The target is dTTP/UTP pyrophosphatase from Oscillospiraceae, an enzyme that breaks down nucleotides: MELILASGSPRRRQLLELYIKDFTVCASDFDEKAVQADTPEQLVEALARGKCLAVAGDHPDCLVVGSDTVVEVDGQVLGKPQDAEDAKRMLRALSGRTHAVHTGVCVSGGGRTESFVDSCKVRFFPLDEEEIERYTATAEPYDKAGAYAIQGRAALWLDRLEGDYYTIMGLPISRTARLIASFLAEKGGKR
The starting binder is a nanobody, a single antibody domain: QVQLQESGGGLVQAGGSLRLSCAASGTDISLDSMGWYRQAPGKEREFVATIDYDGDTVYADSVKGRFTISRDNAKNTVYLQMNSLKPEDTAVYYCAVYPQIILLGEIQREYWGQGTQVTVSS

In silico complex, binder last:
Amino acid sequence: MELILASGSPRRRQLLELYIKDFTVCASDFDEKAVQADTPEQLVEALARGKCLAVAGDHPDCLVVGSDTVVEVDGQVLGKPQDAEDAKRMLRALSGRTHAVHTGVCVSGGGRTESFVDSCKVRFFPLDEEEIERYTATAEPYDKAGAYAIQGRAALWLDRLEGDYYTIMGLPISRTARLIASFLAEKGGKR
Amino acid sequence: QVQLQESGGGLVQAGGSLRLSCAASGTDISLDSMGWYRQAPGKEREFVATIDYDGDTVYADSVKGRFTISRDNAKNTVYLQMNSLKPEDTAVYYCAVYPQIILLGEIQREYWGQGTQVTVSS
């Protein structure tokens, strides 16, 4: 059974490669904006399932892994910033507070579909306006949920993490690998 | 070594158009986020536009509807089409890349080109 990563994210590809190197990347045109959910956790799981199942529908004999990541503060989801002012707004909302990063994962194959959500709490030191201005003048915020990358310059703001660091990067690889392994063991597949 | 070279700047009358190009080497831009930034004399560098590996784009409010970022993965080149130019668009324009594939545990960093001057006369 061939493995497909239903995500164009280079970070998710890099993380999955820690476990299995032989897989295909296949992003879908799944309409993420049509998804509705009552909580950030439900939203991110629904998005992960949607991405996964859209690709699985085109590849019925494959094992498909989908994932999605959101940043949340006070129950509100922060997506990718729409412009520099939106990035500043998001960073002000995160400044000096604990927020959550939620990553949903879905695996589908052989008529079986399973998903989960992993969450990490992230606490930032207070950010002053000069730091926010300098940061939003870089390339870092604009392709990231919540307008920051924990591996980048925003590492200087980190006070504390509680949970799986790789959930922040976009794939909780230890739990994901175990879920994939359970599908492969059921089918007798090879890695 | 990641290297970026901008071109396509110049002098243009208000209302005119220019197309900037940024040729990259030492990285595969199909896997990266690429962006355009500008710096007017006496001002801080500011964000203009980005395009990520999925082709999703983000624009500064001041350029929405007038500027379009795009890329040609086969040429490893990113473009900025600038239409309806205004005198306030006068600046040095910089290309930047933010590599998405880095070693785990490393700090992610960006690389910058040398810049190309755009001057919009009224």
């Amino acid at each position: 059974m061939e493995l497909i990563l239903a995500s164009g994210s280079p970070r998710r590809r890099q993380l999955l490669e820690l476990y299995i190197k032989d897989f295909t990347v296949c992003a879908s045109d799944f309409d993420e904006k049509a998804v509705q959910a009552d909580t950030p956790e439900q939203l991110v799981e629904a998005l992960a399932r949607g991405k996964c199942l859209a690709v699985a529908g085109d590849h019925p004999d494959c094992l498909v892994v989908g994932s999605d990541t959101v940043v949340e503060v006070d129950g509100q989801v922060l997506g990718k910033p729409q412009d520099a002012e939106d990035a500043k707004r998001m960073l002000r909302a995160l400044s000096g507070r604990t927020h959550a990063v939620h990553t949903g994962v879905c695996v589908s194959g052989g008529g079986r579909t399973e998903s989960f959500v992993d969450s990490c709490k992230v606490r930032f030191f207070p950010l002053d306006e000069e730091e926010i201005e300098r940061y939003t003048a870089t390339a870092e915020p604009y392709d990231k949920a919540g307008a920051y990358a924990i591996q980048g310059r925003a590492a200087l703001w980190l006070d504390r993490l509680e949970g799986d660091y790789y959930t922040i990067m976009g794939l909780p690889i230890s739990r994901t690998a175990r879920l994939i392994a359970s599908f492969l063991a059921e089918k007798g597949g090879k890695r | 070594q990641v290297q970026l070279q901008e071109s396509g700047g110049g002098l243009v009358q208000a209302g005119g158009s220019l197309r900037l190009s940024c040729a990259a080497s030492g990285t595969d831009i199909s896997l990266d986020s690429m962006g355009w930034y500008r710096q007017a004399p006496g001002k801080e560098r500011e964000f203009v536009a980005t395009i990520d590996y999925d082709g999703d784009t983000v624009y500064a409010d001041s350029v929405k509807g007038r500027f379009t970022i795009s890329r040609d993965n086969a040429k490893n080149t990113v473009y900025l089409q600038m239409n309806s130019l205004k005198p306030e668009d006068t600046a040095v324009y910089y290309c930047a890349v933010y590599p998405q594939i880095i070693l785990l545990g490393e700090i992610q960093r960006e690389y910058w080109g040398q810049g190309t001057q755009v001057t919009v006369s009224s």

The structures here are modelled, and whether a change helps or hurts is likewise a computed prediction, not a laboratory measurement. Binder residues are numbered sequentially along the chain, not by an antibody scheme.

The target site is a patch built from several segments. G8, S9 and P10 lie at one edge, with R11, R13 and Q14 just beyond. K80 to A84 form another part, and A137 to K144 a third, with A149 to G152 close by. The patch mixes basic residues (R11, R13, K80, K144) with acidic ones (D83, E140, D143) and small or greasy surfaces.

The starting binder meets it with all three of its variable loops, the CDRs. In CDR2, D52 and D56 form salt bridges with the target's K80, Y53 rests on G8, S9 and P10, and V58 sits against Q82. In CDR3, Q100 reaches P10 and R11, Y98 covers A139 and E140, and E110 pairs with R153. CDR1 contributes S33, which hydrogen-bonds D143.

## L31D/V58R, in CDR1 and CDR2

Say whether L31D/V58R is predicted to hurt or help the nanobody's binding to the target. In the starting design, L31 only grazes the target's P10 and R13, while V58 packs against Q82.

It helps, by a plain margin in the predictions, and both changes are carried forward. D31 now forms a salt bridge with R13 and rests on P10. R58 lies along K80, and Y37, from the framework, shifts toward Y142. An acid facing R13 is a likely contributor, but the two changes arrive together, so neither can claim the gain.

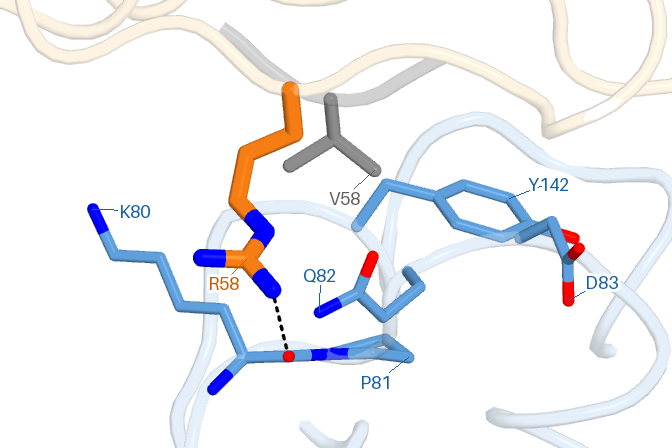
Close-up of V58R beside the target's K80, P81, Q82, D83 and Y142, with the old side chain in gray, the new one in orange and the target's residues in blue. Each close-up shows one of several predicted models, with close polar atoms joined by dashes; the description keeps to bonds found in a majority of the models.

## R58I/I107S, in CDR2 and CDR3

True or false: R58I/I107S would boost the binder's predicted affinity for the target. In the best design so far, R58 lies along K80, and I107 makes only slight contact with Q151 and G152.

False; predicted affinity goes down, and the best design so far stays in place. The model doesn't place either new side chain reliably, so the contacts can't explain the loss or divide it between the two changes.

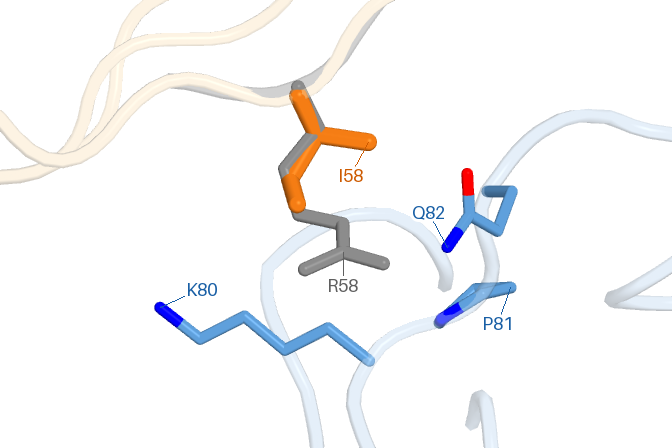
Close-up of R58I, laid onto the earlier design's pose, near the target's K80, P81 and Q82.

## D54E/I102V, in CDR2 and CDR3

Does D54E/I102V hurt the binder's predicted binding? D54 sits at the margin, just brushing G8. I102 hydrogen-bonds Q14 through its own backbone.

No, predicted binding is essentially unchanged, and the mutant isn't carried forward. E54 gains a salt bridge with K80, and V102 keeps the backbone bond to Q14. Since D52 already pairs with K80, a second acid there may add little.

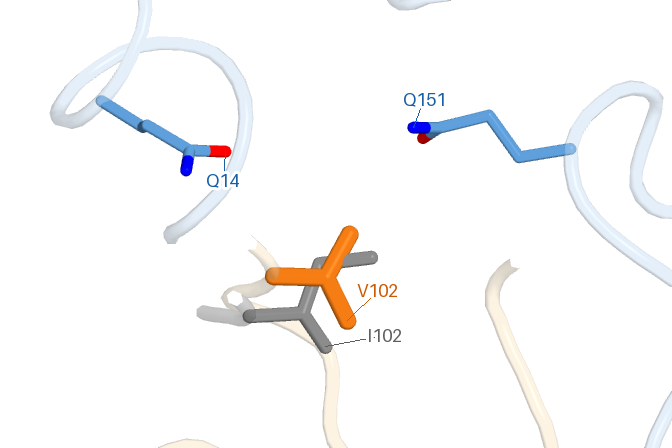
Close-up of I102V near the target's Q14 and Q151.

## D56S/E110I, in CDR2 and CDR3

How is predicted binding affected by D56S/E110I? D56 bridged K80 in the starting design but has no lasting contact in the best design so far. E110 packs on T138 and A139 and pairs with R153, although the target's E140, also acidic, is close.

Negatively; the predicted loss is plain, and the earlier design is kept. Neither new side chain has a dependable modelled position. Isoleucine can't form a salt bridge with R153, which may contribute, but D56S changes at the same time.

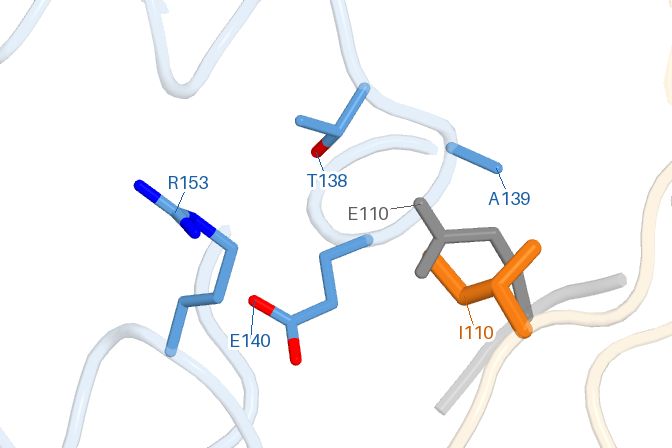
Close-up of E110I near the target's T138, A139, E140 and R153.

## D52L/Y98D, in CDR2 and CDR3

Say whether D52L/Y98D is predicted to hurt or help binding. D52 holds K80 in a salt bridge, and Y98 packs against E140, K144 and A149.

Neither; the prediction stays about level, so the best design so far doesn't change. L52 turns to Y142 and D143. D98 bridges K144 and touches A139, but it also sits near the acidic E140 and D143. The new contacts probably offset the lost ones, including a backbone bond between Q108 and the target's Q151.

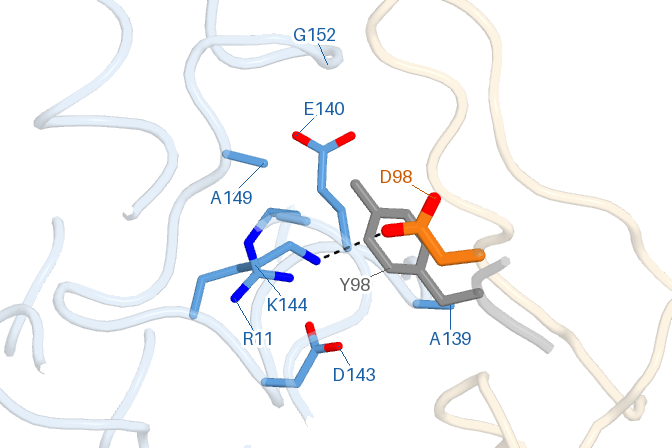
Close-up of Y98D near the target's R11, A139, E140, D143, K144, A149 and G152.

## I107R, in CDR3

True or false: I107R would boost the binder's predicted affinity. I107 is a peripheral residue, barely meeting Q151 and G152.

False; predicted affinity goes down, and I107 stays. R107 finds no steady partner on the target. Elsewhere, F47 loses D83, and Y98 loses K144. A likely reason is that the change adds a large, charged side chain without giving its charge anything to pair with.

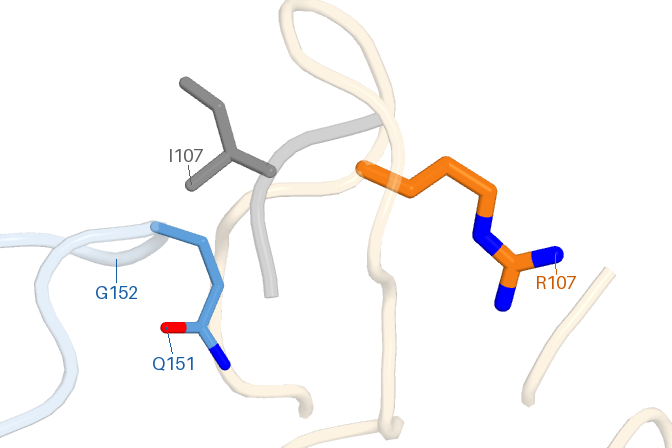
Close-up of I107R near the target's Q151 and G152.

## Y59L, in CDR2

Does Y59L hurt the binder's predicted binding? Y59 has only a faint contact with Q82.

No, predicted binding is essentially unchanged, and the best design so far keeps its tyrosine. L59 makes the same faint contact. With so little resting on this side chain, there is probably little to lose by swapping it.

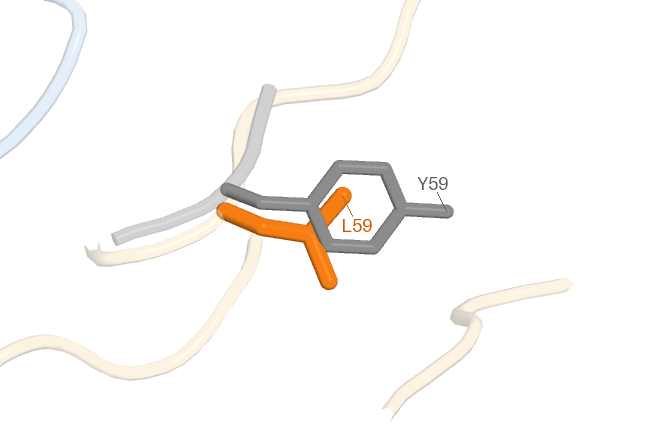
Close-up of Y59L, where no target residue is close enough to be drawn.

## Y53R, in CDR2

How is predicted binding affected by Y53R? Y53 rests on the target's G8, S9 and P10, anchoring one edge of the interface.

Negatively, and by a large margin in the predictions; Y53 is retained. R53 has no reliable modelled position, so its new contacts can't be read. The likely cost is the tyrosine's aromatic ring, which suits this small, uncharged stretch better than arginine's charge does.

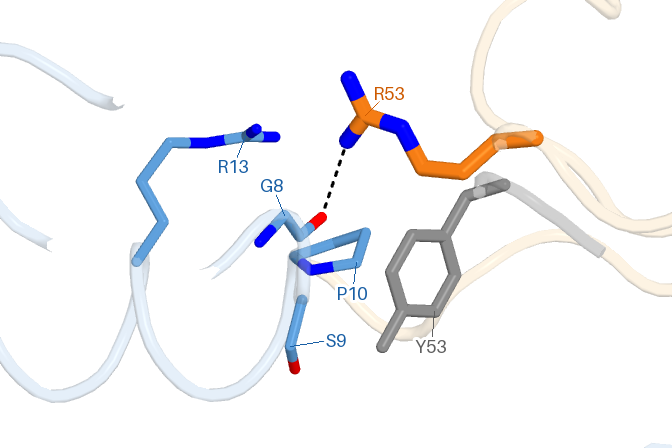
Close-up of Y53R near the target's G8, S9, P10 and R13.

## R58V/R109K, in CDR2 and CDR3

Say whether R58V/R109K is predicted to hurt or help binding. R58 lies along K80, while R109 has no stable contact with the target.

Neither; the computed result is about level, and neither change is adopted. V58 packs on Q82, D83 and Y142, and K109 remains without a partner. The valine's new contacts probably make up for the arginine's. That suggests R58 isn't indispensable, though R109K changes alongside it.

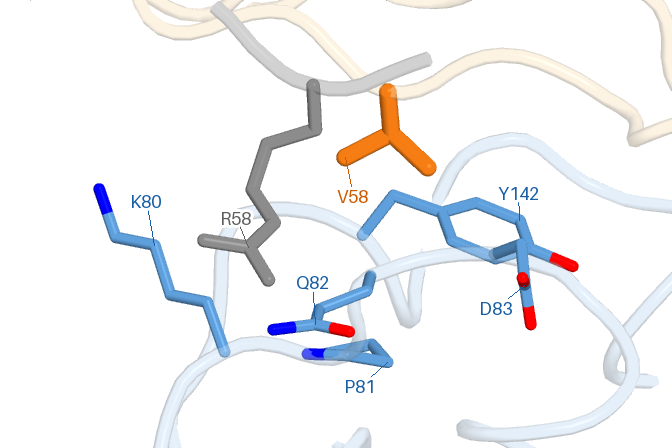
Close-up of R58V near the target's K80, P81, Q82, D83 and Y142.

## D52N/Y59F/A96S/I102L, in CDR2 and CDR3

True or false: D52N/Y59F/A96S/I102L would boost the binder's predicted affinity. D52 bridges K80, Y59 skims Q82, A96 skims A139, and I102 contributes its backbone bond to Q14.

False; predicted affinity stays level, and the best design so far stands. N52 has only light contact with K80 and D143, having lost the charge needed for the salt bridge. F59 and S96 behave like their predecessors. L102 keeps the bond to Q14 and adds packing on Q151, which may compensate in part.

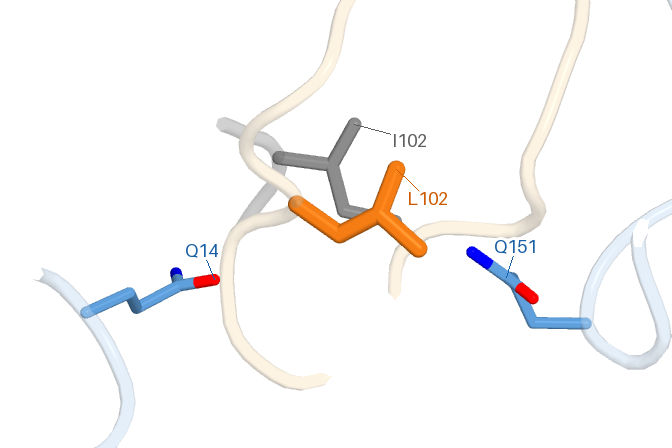
Close-up of I102L near the target's Q14 and Q151.

## S33Y, in CDR1

Does S33Y hurt the binder's predicted binding? S33 is small, and it both hydrogen-bonds and packs against D143.

Yes, it is predicted to hurt binding, and serine stays. Yet Y33 packs on Y142 and D143, and its side chain hydrogen-bonds the backbone of both. The contacts therefore don't explain the loss. The extra bulk may be a poor fit here, but that is only a guess.

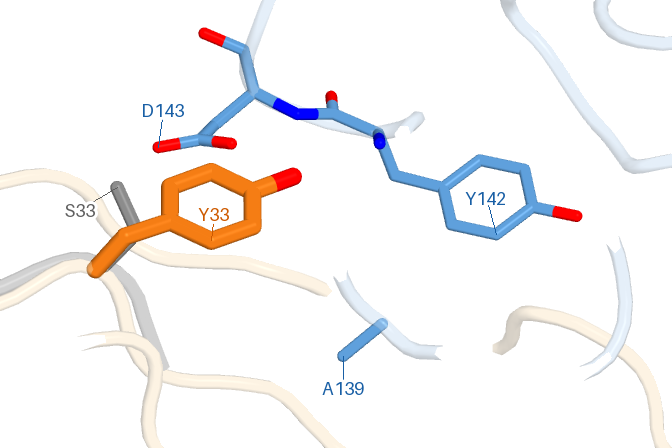
Close-up of S33Y near the target's A139, Y142 and D143.

## Y53R/Y98N, in CDR2 and CDR3

How is predicted binding affected by Y53R/Y98N? Y53 covers G8, S9 and P10, and Y98 packs on E140, K144 and A149.

Negatively; the predicted loss is plain, and both tyrosines stay. Neither replacement can be placed with confidence. Y53R is already predicted to be costly alone, so it probably contributes again. What Y98N adds can't be separated out.

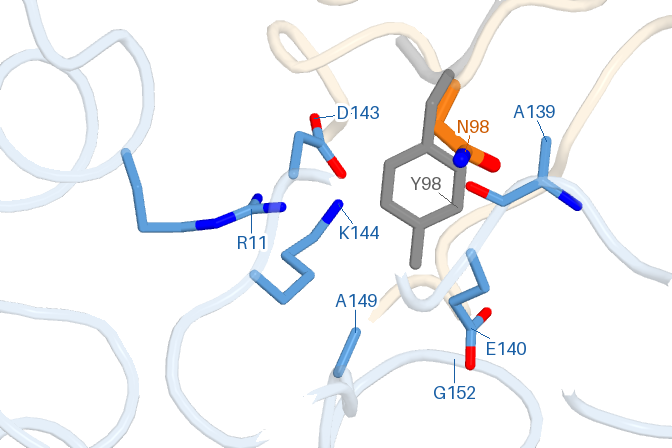
Close-up of Y98N near the target's R11, A139, E140, D143, K144, A149 and G152.

## D52E, in CDR2

Say whether D52E is predicted to hurt or help binding. D52 forms a salt bridge with K80.

Neither; predicted binding is about the same, and D52 remains for now. E52 keeps the salt bridge and also packs on K80 and D143, while Q100 loses its hydrogen bond to R11. The change keeps the same negative charge, which probably explains why so little shifts.

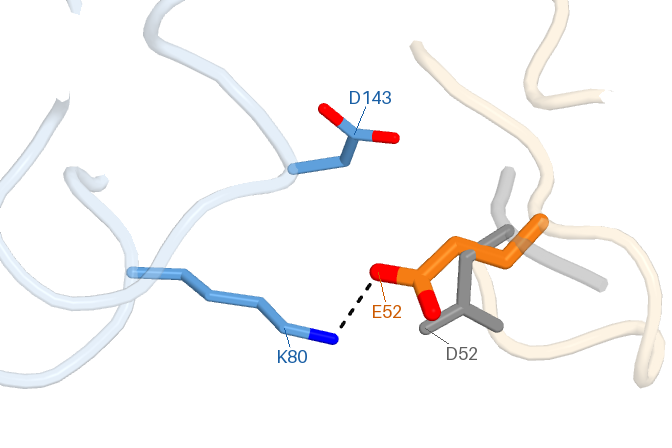
Close-up of D52E near the target's K80 and D143.

## D52E/Y59E/Q100E/E110D, in CDR2 and CDR3

True or false: D52E/Y59E/Q100E/E110D would boost the binder's predicted affinity. D52 bridges K80, and Y59 skims Q82. Q100 packs on P10 and hydrogen-bonds R11 and D143. E110 packs on T138 and A139 and pairs with R153.

True; predicted affinity goes up by a large margin, and all four changes are carried forward. E100 now forms salt bridges with both R11 and K144, despite the nearby acid D143. D110 keeps R153, and its side chain hydrogen-bonds the backbone of A139. Residue 59 bonds Q82 through its backbone, not its new side chain. Placing a negative charge between two basic residues is a plausible source of gain, but the changes aren't separated. D52E alone is predicted to be neutral, so it is unlikely to account for the jump by itself.

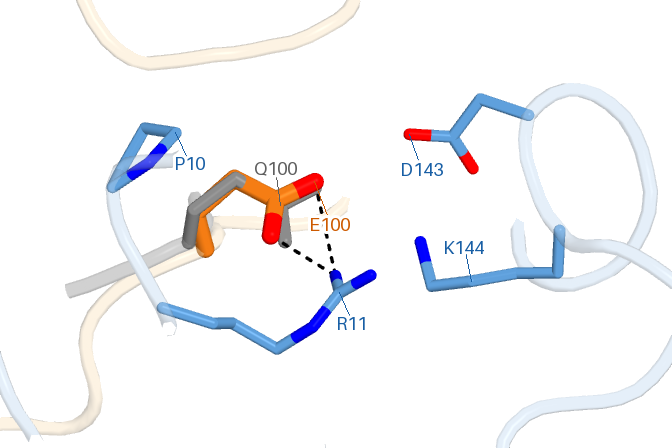
Close-up of Q100E near the target's P10, R11, D143 and K144.

## A96W/Y98R, in CDR3

Does A96W/Y98R hurt the binder's predicted binding? A96 lightly touches A139. Y98 packs on A139, E140, K144 and A149, and its side chain hydrogen-bonds the backbone of G152.

Yes, it is predicted to hurt binding badly, and the best design so far is unchanged. Neither new side chain settles into a trustworthy position. Losing the tyrosine's aromatic packing, or forcing in a much larger residue at 96, could be responsible; the pair can't say which.

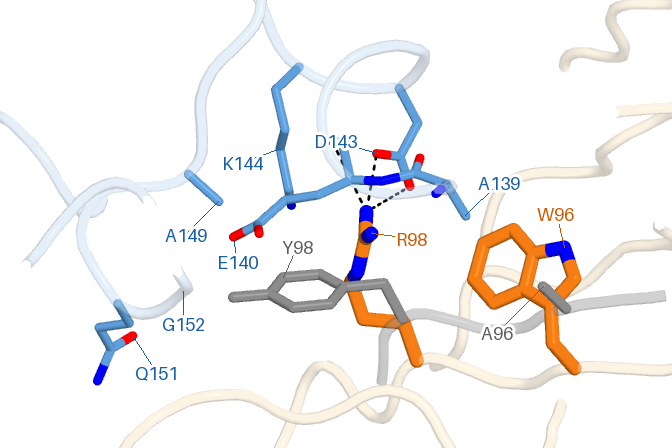
Close-up of A96W and Y98R near the target's A139, E140, D143, K144, A149, Q151 and G152.

## I102P/L104P, in CDR3

How is predicted binding affected by I102P/L104P? I102 now only grazes Q14 and Q151, and L104 has no steady contact with the target.

Positively; the predicted gain is plain, and both prolines are carried forward. They touch little themselves: P102 brushes R11, and P104 meets nothing steadily. Their neighbors do more, with E100 adding a backbone bond to R11 and I101 packing on R11 and Q14. Proline restricts the backbone, so the loop may be better held, though the pair doesn't show which proline matters.

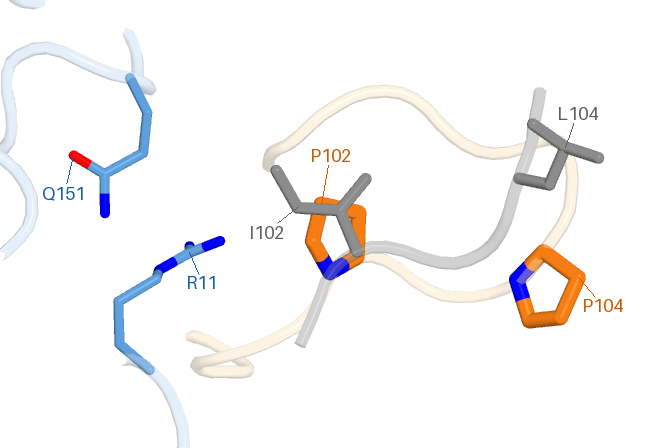
Close-up of I102P and L104P near the target's R11 and Q151.

## I107P, in CDR3

Say whether I107P is predicted to hurt or help binding. In the best design so far, I107 has no steady contact with the target.

It helps, again by a plain predicted margin, and P107 is carried forward. The proline makes no steady contact either. The one recorded gain is a backbone bond from the binder's D61 to the target's D83, which hardly explains the result. A more restrained loop is possible, but the contacts don't demonstrate it.

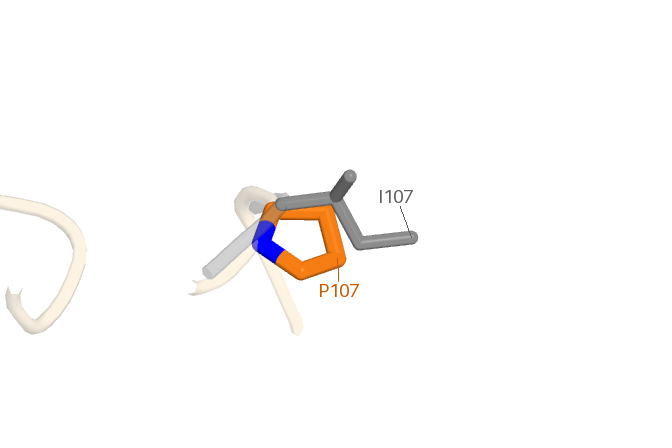
Close-up of I107P, where no target residue is close enough to be drawn.

## D31W/Y98A, in CDR1 and CDR3

True or false: D31W/Y98A would boost the binder's predicted affinity. D31 bridges R13 and rests on P10, while Y98 packs on A139, E140, K144 and A149.

False; predicted affinity goes down by a large margin, and the mutant is set aside. W31 still packs on P10 and R13 but can't form the salt bridge. A98 reaches only A139 and E140. The lost charge and the lost aromatic ring are both likely costs, but their shares can't be told apart.

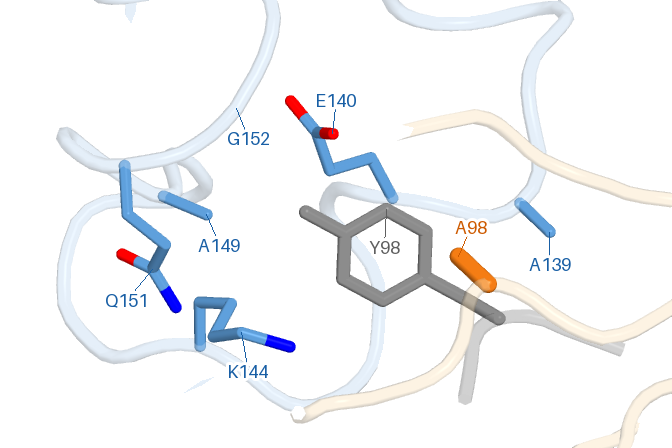
Close-up of Y98A near the target's A139, E140, K144, A149, Q151 and G152.

## What this target wants from a binder

The overall best is the I107P mutant, with all the changes carried forward before it. It is predicted to bind far better than the starting design: QVQLQESGGGLVQAGGSLRLSCAASGTDISDDSMGWYRQAPGKEREFVATIEYDGDTREADSVKGRFTISRDNAKNTVYLQMNSLKPEDTAVYYCAVYPEIPLPGEPQRDYWGQGTQVTVSS

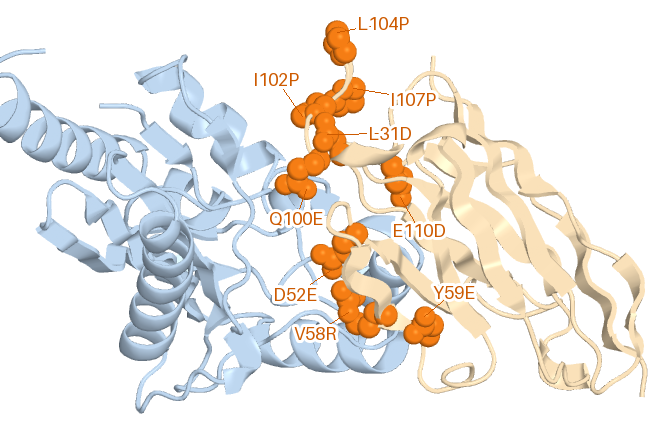
The whole final complex, with the target in pale blue, the binder in pale orange and the side chains that differ from the start shown as orange spheres.

The clearest lesson is at position 53. The predictions favor keeping tyrosine against G8, S9 and P10, since arginine is costly there even as a single change. Tyrosine also looks valuable at 98, where it covers A139, E140, K144 and A149. Aspartate is tolerated there alongside D52L, while asparagine, arginine and alanine appear only in losing pairs.

The basic residues invite acids. D31 facing R13 and E100 near R11 and K144 both arrive with gains, though never alone. An acid at 110 also looks sensible: aspartate arrives in a winning group, and isoleucine in a losing pair.

Other positions are more forgiving. At 52, aspartate, glutamate, asparagine and leucine all give level predictions in at least one mutant, so the bridge to K80 seems helpful but not essential. Arginine and valine both serve at 58, and position 59 accepts several side chains.

Small serine is favored at 33, where tyrosine is predicted to hurt despite its added contacts. In CDR3, proline at 107 helps by itself, and prolines at 102 and 104 help as a pair, although none makes strong contact. The predictions warn against arginine at 107, where its charge finds no partner, and against judging any change by its contacts alone.